# Replacements in a minibinder against a Methylobacterium DUF6894 protein

A tryptophan on one of the target's helices marked one end of the binding site, where a helical face ran alongside a β-strand. The target was a DUF6894 domain-containing protein from Methylobacterium, possibly a single domain of it, and the binder was an 80-residue minibinder. All structures and binding effects described here were computed, not measured.

Target sequence: MRSRRLSIGAVMPRYFFHVFDSDACHDHEGKELPNWQAAQVVAILHMGTILQNNAAEISVGDDWHMDVMNETGILLFRLDFSIVRSAILDQISNKYIYLDSNNKDL

Starting binder: MIFIKFKMTMNPPSDDNPEPPPEAAEAYIKLFRAILRILKHLKDGDDDDVEFFIEQFKKFKKQFEKEVEEAEARERARHH

Predicted starting complex, target first:
Amino acid sequence: MRSRRLSIGAVMPRYFFHVFDSDACHDHEGKELPNWQAAQVVAILHMGTILQNNAAEISVGDDWHMDVMNETGILLFRLDFSIVRSAILDQISNKYIYLDSNNKDL
Amino acid sequence: MIFIKFKMTMNPPSDDNPEPPPEAAEAYIKLFRAILRILKHLKDGDDDDVEFFIEQFKKFKKQFEKEVEEAEARERARHH
Repeated sequence: MRSRRLSIGAVMPRYFFHVFDSDACHDHEGKELPNWQAAQVVAILHMGTILQNNAAEISVGDDWHMDVMNETGILLFRLDFSIVRSAILDQISNKYIYLDSNNKDL
Repeated sequence: MIFIKFKMTMNPPSDDNPEPPPEAAEAYIKLFRAILRILKHLKDGDDDDVEFFIEQFKKFKKQFEKEVEEAEARERARHH
């Protein structure tokens, strides 16, 4: 990892944030960001904005994801959002949020 | 029983398995607020269930913020 600076002439990586609900919405513009960690912040903010804007239309069974790709088309990571019916969900990382509308002990 | 699931999946090969970056807290707070709005929509007219989910959300949010703070402390130690 570079420790302190990019040269003024250096090209920042470009990341593309593709959203998939009932239709695919391909990001053709992309966003120049300094690294993968910044792309994660942008992806999470973008997901939050989409969910905020569409909150009244979301229902059980909705399943969305966002694919974040670099400029060469490589998939770097995916954010999944879904509303599921399940008695038990496995919590693998601190990025999972499991809310049970029928069970107040969660 | 209904769950709202949010998951980040890193595809192999990946450069680093990310820790939360230092700026992540604001992004996750915005996400949590959006999820609360969805819960209120899904629980239309049921204030007790909405209040329960708000309290569960605050608990997860606090735990997550603590993990971000710990990751930031580790990052500062690595840089200096």

The binder's first strand paired with the target's strand from Arg78 to Ser86, while its first helix lay against the target's Ile44 to Ala56. Each step made one or more replacements in the template, meaning the best design up to that point.

## Phenylalanine 57 to isoleucine

Binder Phe57, in the second helix, rested against target Ile97. The short version for isoleucine here: likely better binding. Ile57 met target Leu99 instead, and binder Ile35 gained contact with target Phe81. The smaller hydrophobic side chain may have let the surfaces settle together. This variant became the template.

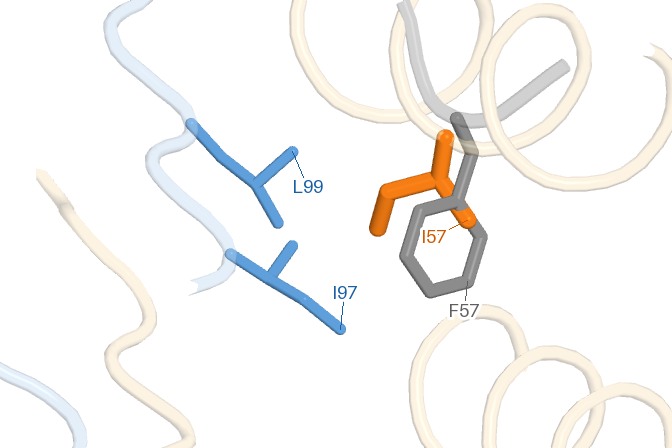
Phenylalanine 57 (gray, the old side chain) to isoleucine (orange, the new one), with target Ile97 and Leu99 in blue. Throughout, dashed lines are the polar contacts of just the one model drawn; a bond that most other predictions lack is treated as absent in the text.

## Phenylalanine 6 to histidine

Binder Phe6, in the first strand, touched target Leu79 and Ile97 and shared a backbone hydrogen bond with the latter. What histidine did to predicted binding was reduce it sharply. No reliable bound arrangement emerged, perhaps because a polar ring suited these greasy neighbors poorly. The template stayed.

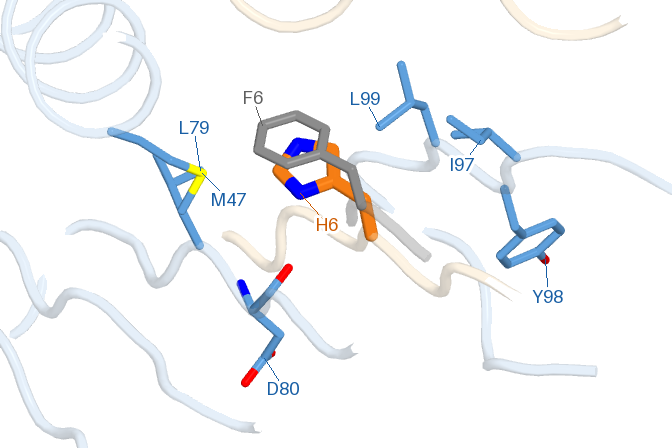
Phenylalanine 6 to histidine, near target Met47, Leu79 and Ile97.

## Threonine 9 to tyrosine

Binder Thr9 paired through its backbone with target Arg78. Versus the template, the tyrosine variant was predicted to bind far worse, and it was dropped. Its position on the target was uncertain. The bulky ring may have disturbed strand pairing, though the contacts did not establish a cause.

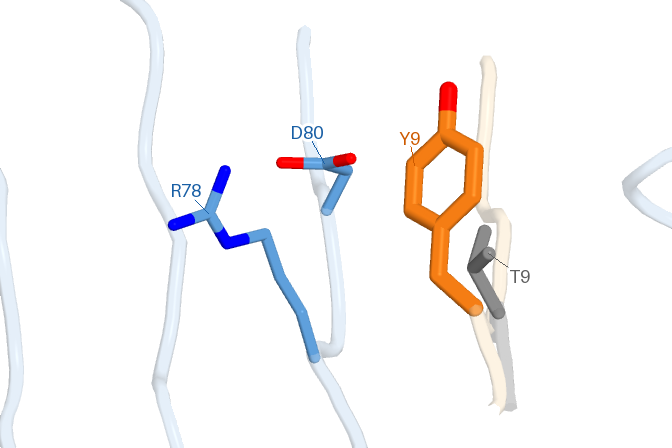
Threonine 9 to tyrosine, beside target Arg78 and Asp80.

## Methionine 1 to asparagine and lysine 30 to phenylalanine

Binder Met1 made a backbone hydrogen bond with target Ser86 and touched Ala87 and Asn102, while binder Lys30, in the first helix, touched target Leu45. The modelled interaction benefited from the pair, and both were carried forward.

Asn1 kept only the backbone bond. Phe30 spread across target Leu45, Gly48, Thr49 and Gln52. Glycine leaves room on a helix surface for a flat ring, a plausible source of the gain, although this step did not separate the replacements.

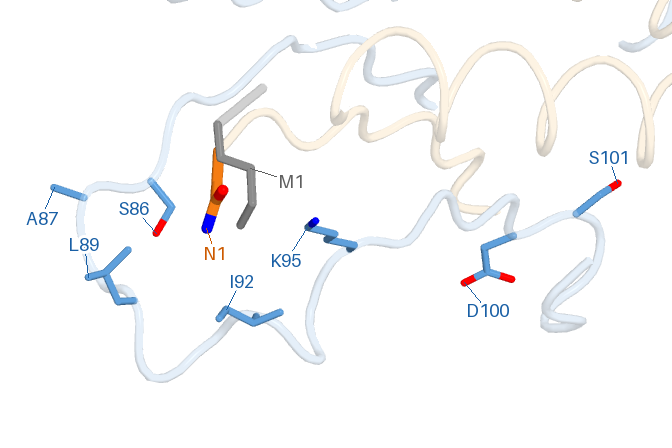
Methionine 1 to asparagine, near target Ser86 and Ala87.

## Methionine 10 to glutamine

Binder Met10 ended the first strand against target Trp36, Phe77 and Asn102. The short version for glutamine: likely no change in binding. Gln10 kept Phe77, lost Trp36 and formed a hydrogen bond involving the backbone with target Asn103, possibly an even trade. Methionine stayed.

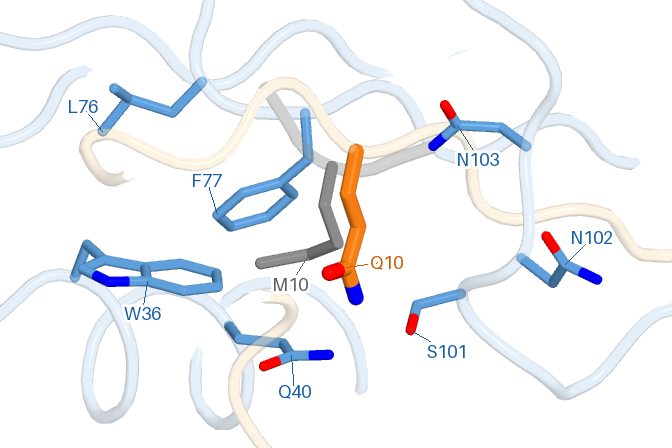
Methionine 10 to glutamine, among target Trp36, Phe77 and Asn103.

## Phenylalanine 30 to aspartate

Binder Phe30 covered target Leu45, Gly48, Thr49 and Gln52. Relative to the template, aspartate reduced predicted binding. Asp30 only grazed Leu45, suggesting that this patch rewarded a broad nonpolar cover that a short, charged side chain could not supply. Phenylalanine remained.

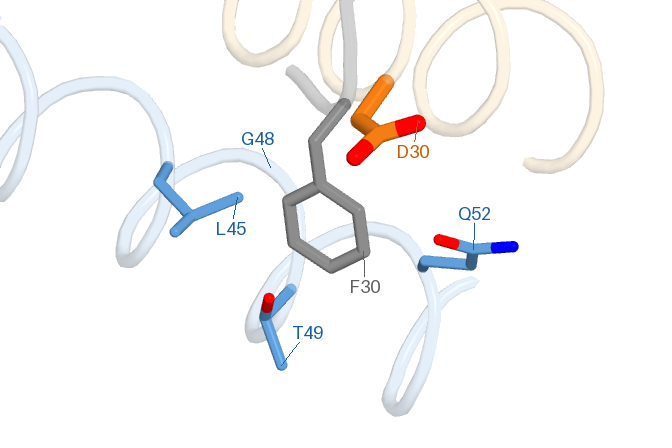
Phenylalanine 30 to aspartate, facing target Leu45, Gly48, Thr49 and Gln52.

## Phenylalanine 6 to serine

In this template, binder Phe6 lay against target Leu79 and Leu99. The serine variant was expected to bind far worse and was set aside. It could not be placed on the target with confidence. Being small and polar, serine presumably left the leucines without a packing partner.

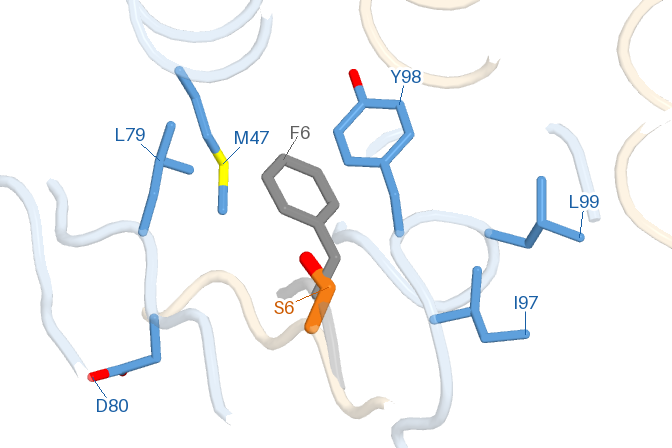
Phenylalanine 6 to serine, near target Leu79 and Leu99.

## Asparagine 1 to aspartate

Binder Asn1 held a backbone hydrogen bond with target Ser86. With aspartate, the computed interaction was essentially unaffected. Asp1 shifted to target Asp90 and Lys95, making a backbone hydrogen bond to Asp90 despite their like charges. A mobile chain end probably absorbed the change. Asparagine was retained.

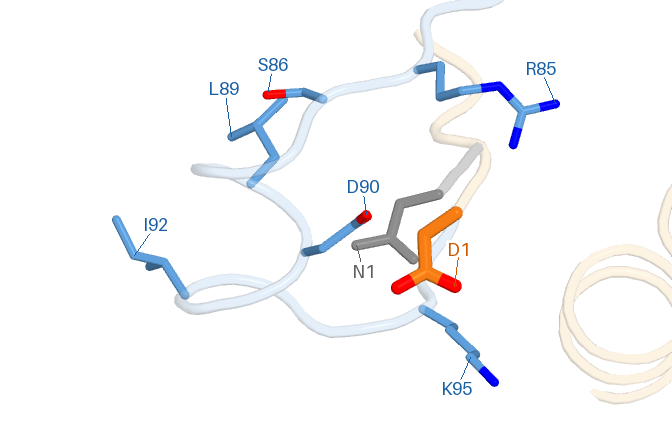
Asparagine 1 to aspartate, near target Ser86, Asp90 and Lys95.

## Phenylalanine 3 to tyrosine and leucine 31 to phenylalanine

Binder Phe3 paired with the backbone of target Val84 and touched Ser86, Asn94 and Lys95. Binder Leu31, in the first helix, sat on target Ile44 and Met47. The short version for this pair: likely worse binding, so neither was kept.

Tyr3 preserved the pairing and touched target Val84, Ser86, Leu89 and Tyr96. Phe31 additionally reached target Leu51, but binder Ile38 lost target Phe81. Crowding between the helices was a possible explanation, though either replacement could have been responsible.

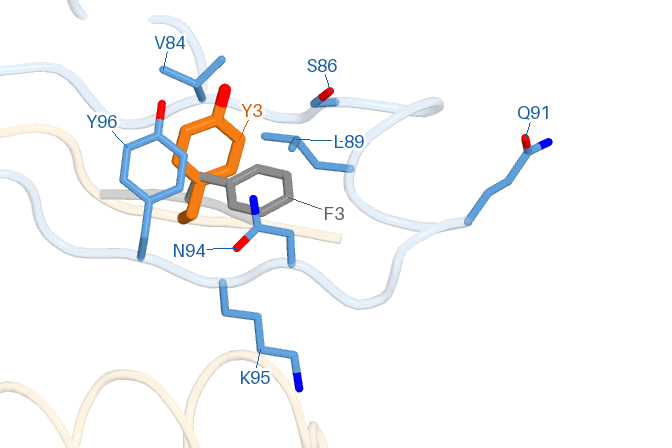
Phenylalanine 3 to tyrosine, near target Val84, Ser86, Leu89 and Tyr96.

## Threonine 9 to glutamate

Binder Thr9 still contributed its backbone bond to target Arg78. What glutamate did to predicted binding was essentially nothing. Glu9 kept the bond despite lying near target Asp80, another negative charge. A flexible side chain seemingly fitted where tyrosine's ring had not. The template was unchanged.

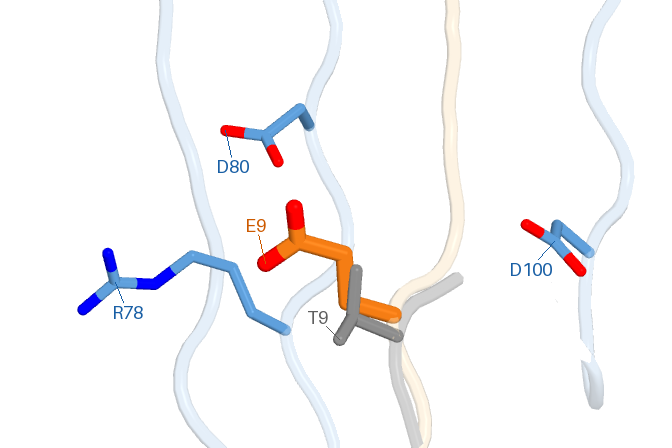
Threonine 9 to glutamate, beside target Arg78 and Asp80.

## Phenylalanine 32 to leucine

Binder Phe32, in the first helix, leaned on target Leu99. Versus the template, the leucine variant was predicted to bind better, and it took over that role. Leu32 kept the contact, while binder Leu31, Arg37 and Leu42 reached target Gly48, Ala55 and Val60, respectively. A few other contacts lapsed, but less bulk may have let the helix seat more comfortably.

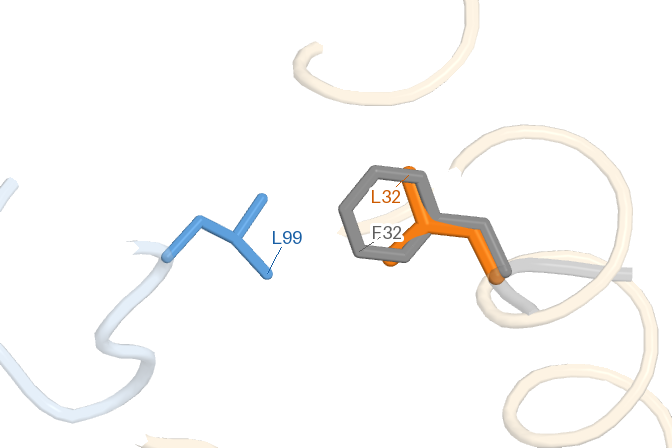
Phenylalanine 32 to leucine, next to target Leu99.

## Phenylalanine 6 to alanine

Binder Phe6 touched target Leu79 and Leu99 and paired with the backbone of Tyr98. With alanine, the modelled interaction suffered badly. Ala6 kept the backbone bond but reached neither leucine. Since alanine is nonpolar, the results at this position pointed to a need for size as well as hydrophobicity. Phenylalanine stayed.

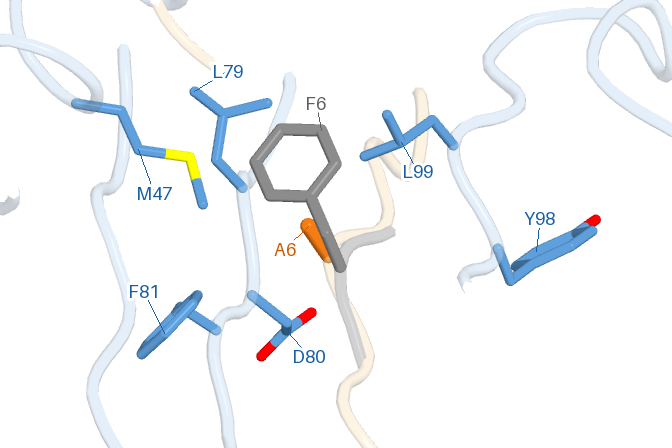
Phenylalanine 6 to alanine, near target Leu79, Tyr98 and Leu99.

## Phenylalanine 3 to valine, lysine 7 to arginine and phenylalanine 53 to lysine

Binder Phe3 and Lys7 paired with the backbones of target Val84 and Asp80, respectively, and Phe3 also touched Ser86 and Tyr96. Binder Phe53, in the second helix, contacted target Tyr96 and Ile97. The short version for the trio: likely better binding. All three entered the template.

Both pairings survived. Val3 rested on target Val84 and Ser86, Arg7 picked up target Tyr96, and Lys53 had no lasting target contact. Valine's preference for strands may have helped, but no replacement could be credited alone.

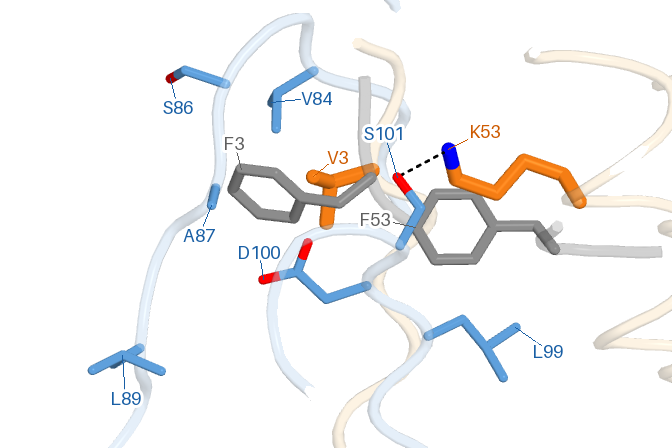
Phenylalanine 3 to valine and phenylalanine 53 to lysine, with target Val84, Ser86 and Leu99 among the residues drawn.

## Methionine 8 to phenylalanine

Binder Met8 extended from the first strand to target Gln40, Ile44, Phe77 and Leu79. Phenylalanine did essentially nothing to computed binding. Phe8 exchanged Ile44 for target Ser101 and made backbone bonds with Asp100 and Asn102, while binder Met10 lost target Phe77. Either large hydrophobic residue apparently served, and methionine remained.

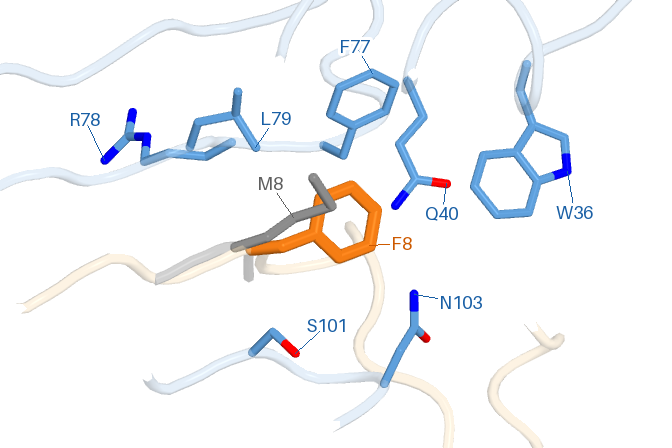
Methionine 8 to phenylalanine, among target Gln40, Phe77, Leu79 and Ser101.

## Methionine 10 to leucine, proline 20 to glutamine and glutamate 23 to glutamine

Binder Met10 touched target Trp36 and Phe77. Binder Pro20, in a loop, had no regular partner, and binder Glu23, in the first helix, touched target Val41. Versus the template, this variant was expected to bind far worse, and it was discarded.

Leu10 only brushed target Trp36, Leu76 and Phe77, Gln20 skimmed target Gln40 and Ser101, and Gln23 kept Val41. Poorer packing at position 10 or a loop loosened by losing proline might have contributed, but the effects were not separable.

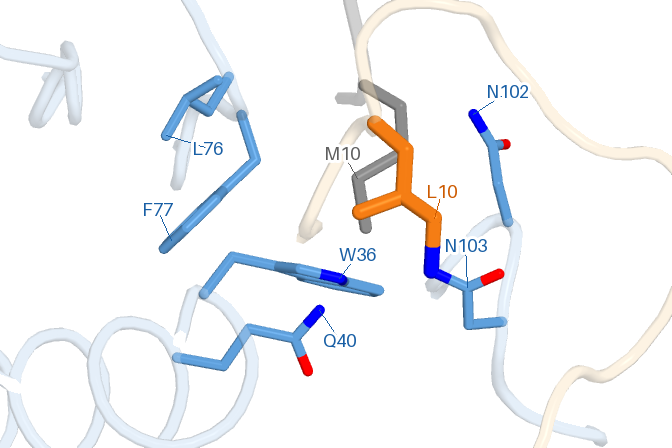
Methionine 10 to leucine, near target Trp36, Leu76 and Phe77.

## Aspartate 16 to methionine

Binder Asp16 sat in a loop without persistent target contact. With methionine, the predicted interaction was about the same. Met16 found no partner either, which probably explained the indifference despite a few new contacts elsewhere. Aspartate stayed.

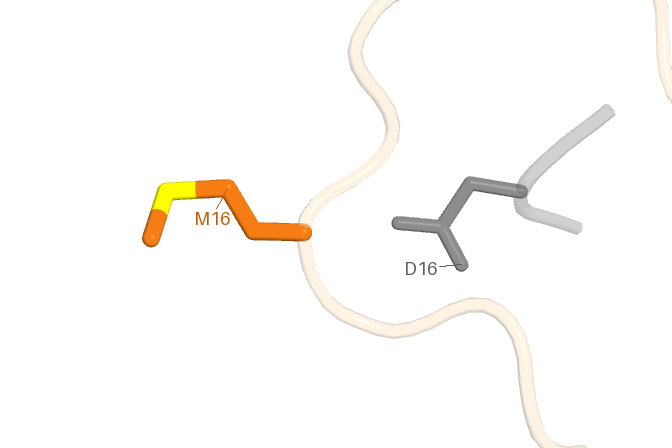
Aspartate 16 to methionine, with the old binder overlaid on the new pose and no target residue near enough to draw.

## Leucine 31 to phenylalanine and phenylalanine 52 to tyrosine

Binder Leu31 sat on target Ile44 and Met47, while binder Phe52, in the second helix, had no consistent target contact. The short version for this pair: likely much worse binding, leaving the template in place. No dependable complex was obtained. Both variants containing Phe31 had lost ground, which suggested crowding, but each carried another replacement.

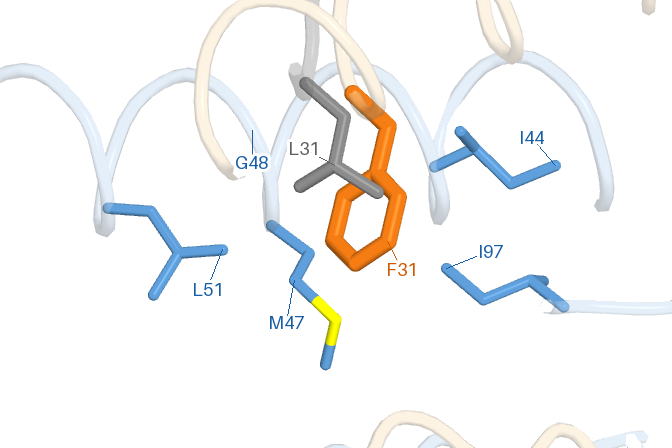
Leucine 31 to phenylalanine, near target Ile44, Met47 and Leu51.

## The resulting design and what the target favored

The best design was the template made by the valine 3, arginine 7 and lysine 53 step, which also carried Asn1, Phe30, Leu32 and Ile57. It was predicted to bind far better than the start, with a confidently modelled interface.

Final binder: NIVIKFRMTMNPPSDDNPEPPPEAAEAYIFLLRAILRILKHLKDGDDDDVEFKIEQIKKFKKQFEKEVEEAEARERARHH

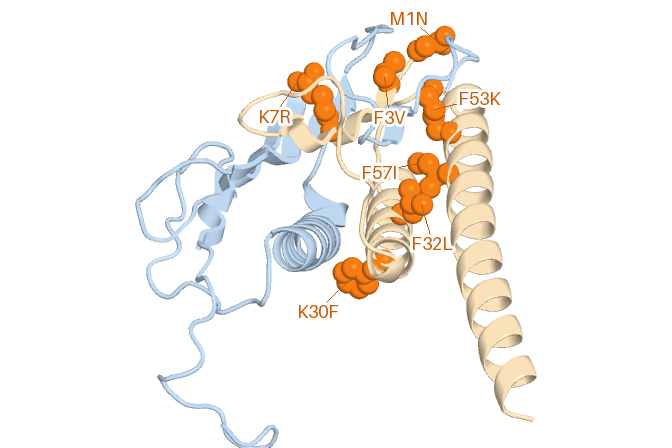
The final complex, with the target pale blue, the binder pale orange and side chains that differ from the start as orange spheres.

The predictions favored a binder strand whose positions 3, 5, 7 and 9 paired with the backbones of target Val84, Ser82, Asp80 and Arg78. Between them, hydrophobic side chains carried the packing: binder Ile4 on target Phe81, Phe6 on Leu79, and methionine or phenylalanine at position 8 near Phe77. Binder Met10 covered target Trp36, though glutamine was tolerated.

On the binder's helices, the predictions favored a broad nonpolar residue at position 30 over target Gly48, and aliphatic rather than aromatic residues at 32 and 57, on the side facing target Leu99. Binder Leu31, Ala34 and Ile38 lined the target's helix from Ile44 to Ala55, while positions 1 and 16 appeared permissive. The predictions argued against small or polar residues at binder position 6, tyrosine at 9, aspartate at 30 and, less certainly, phenylalanine at 31.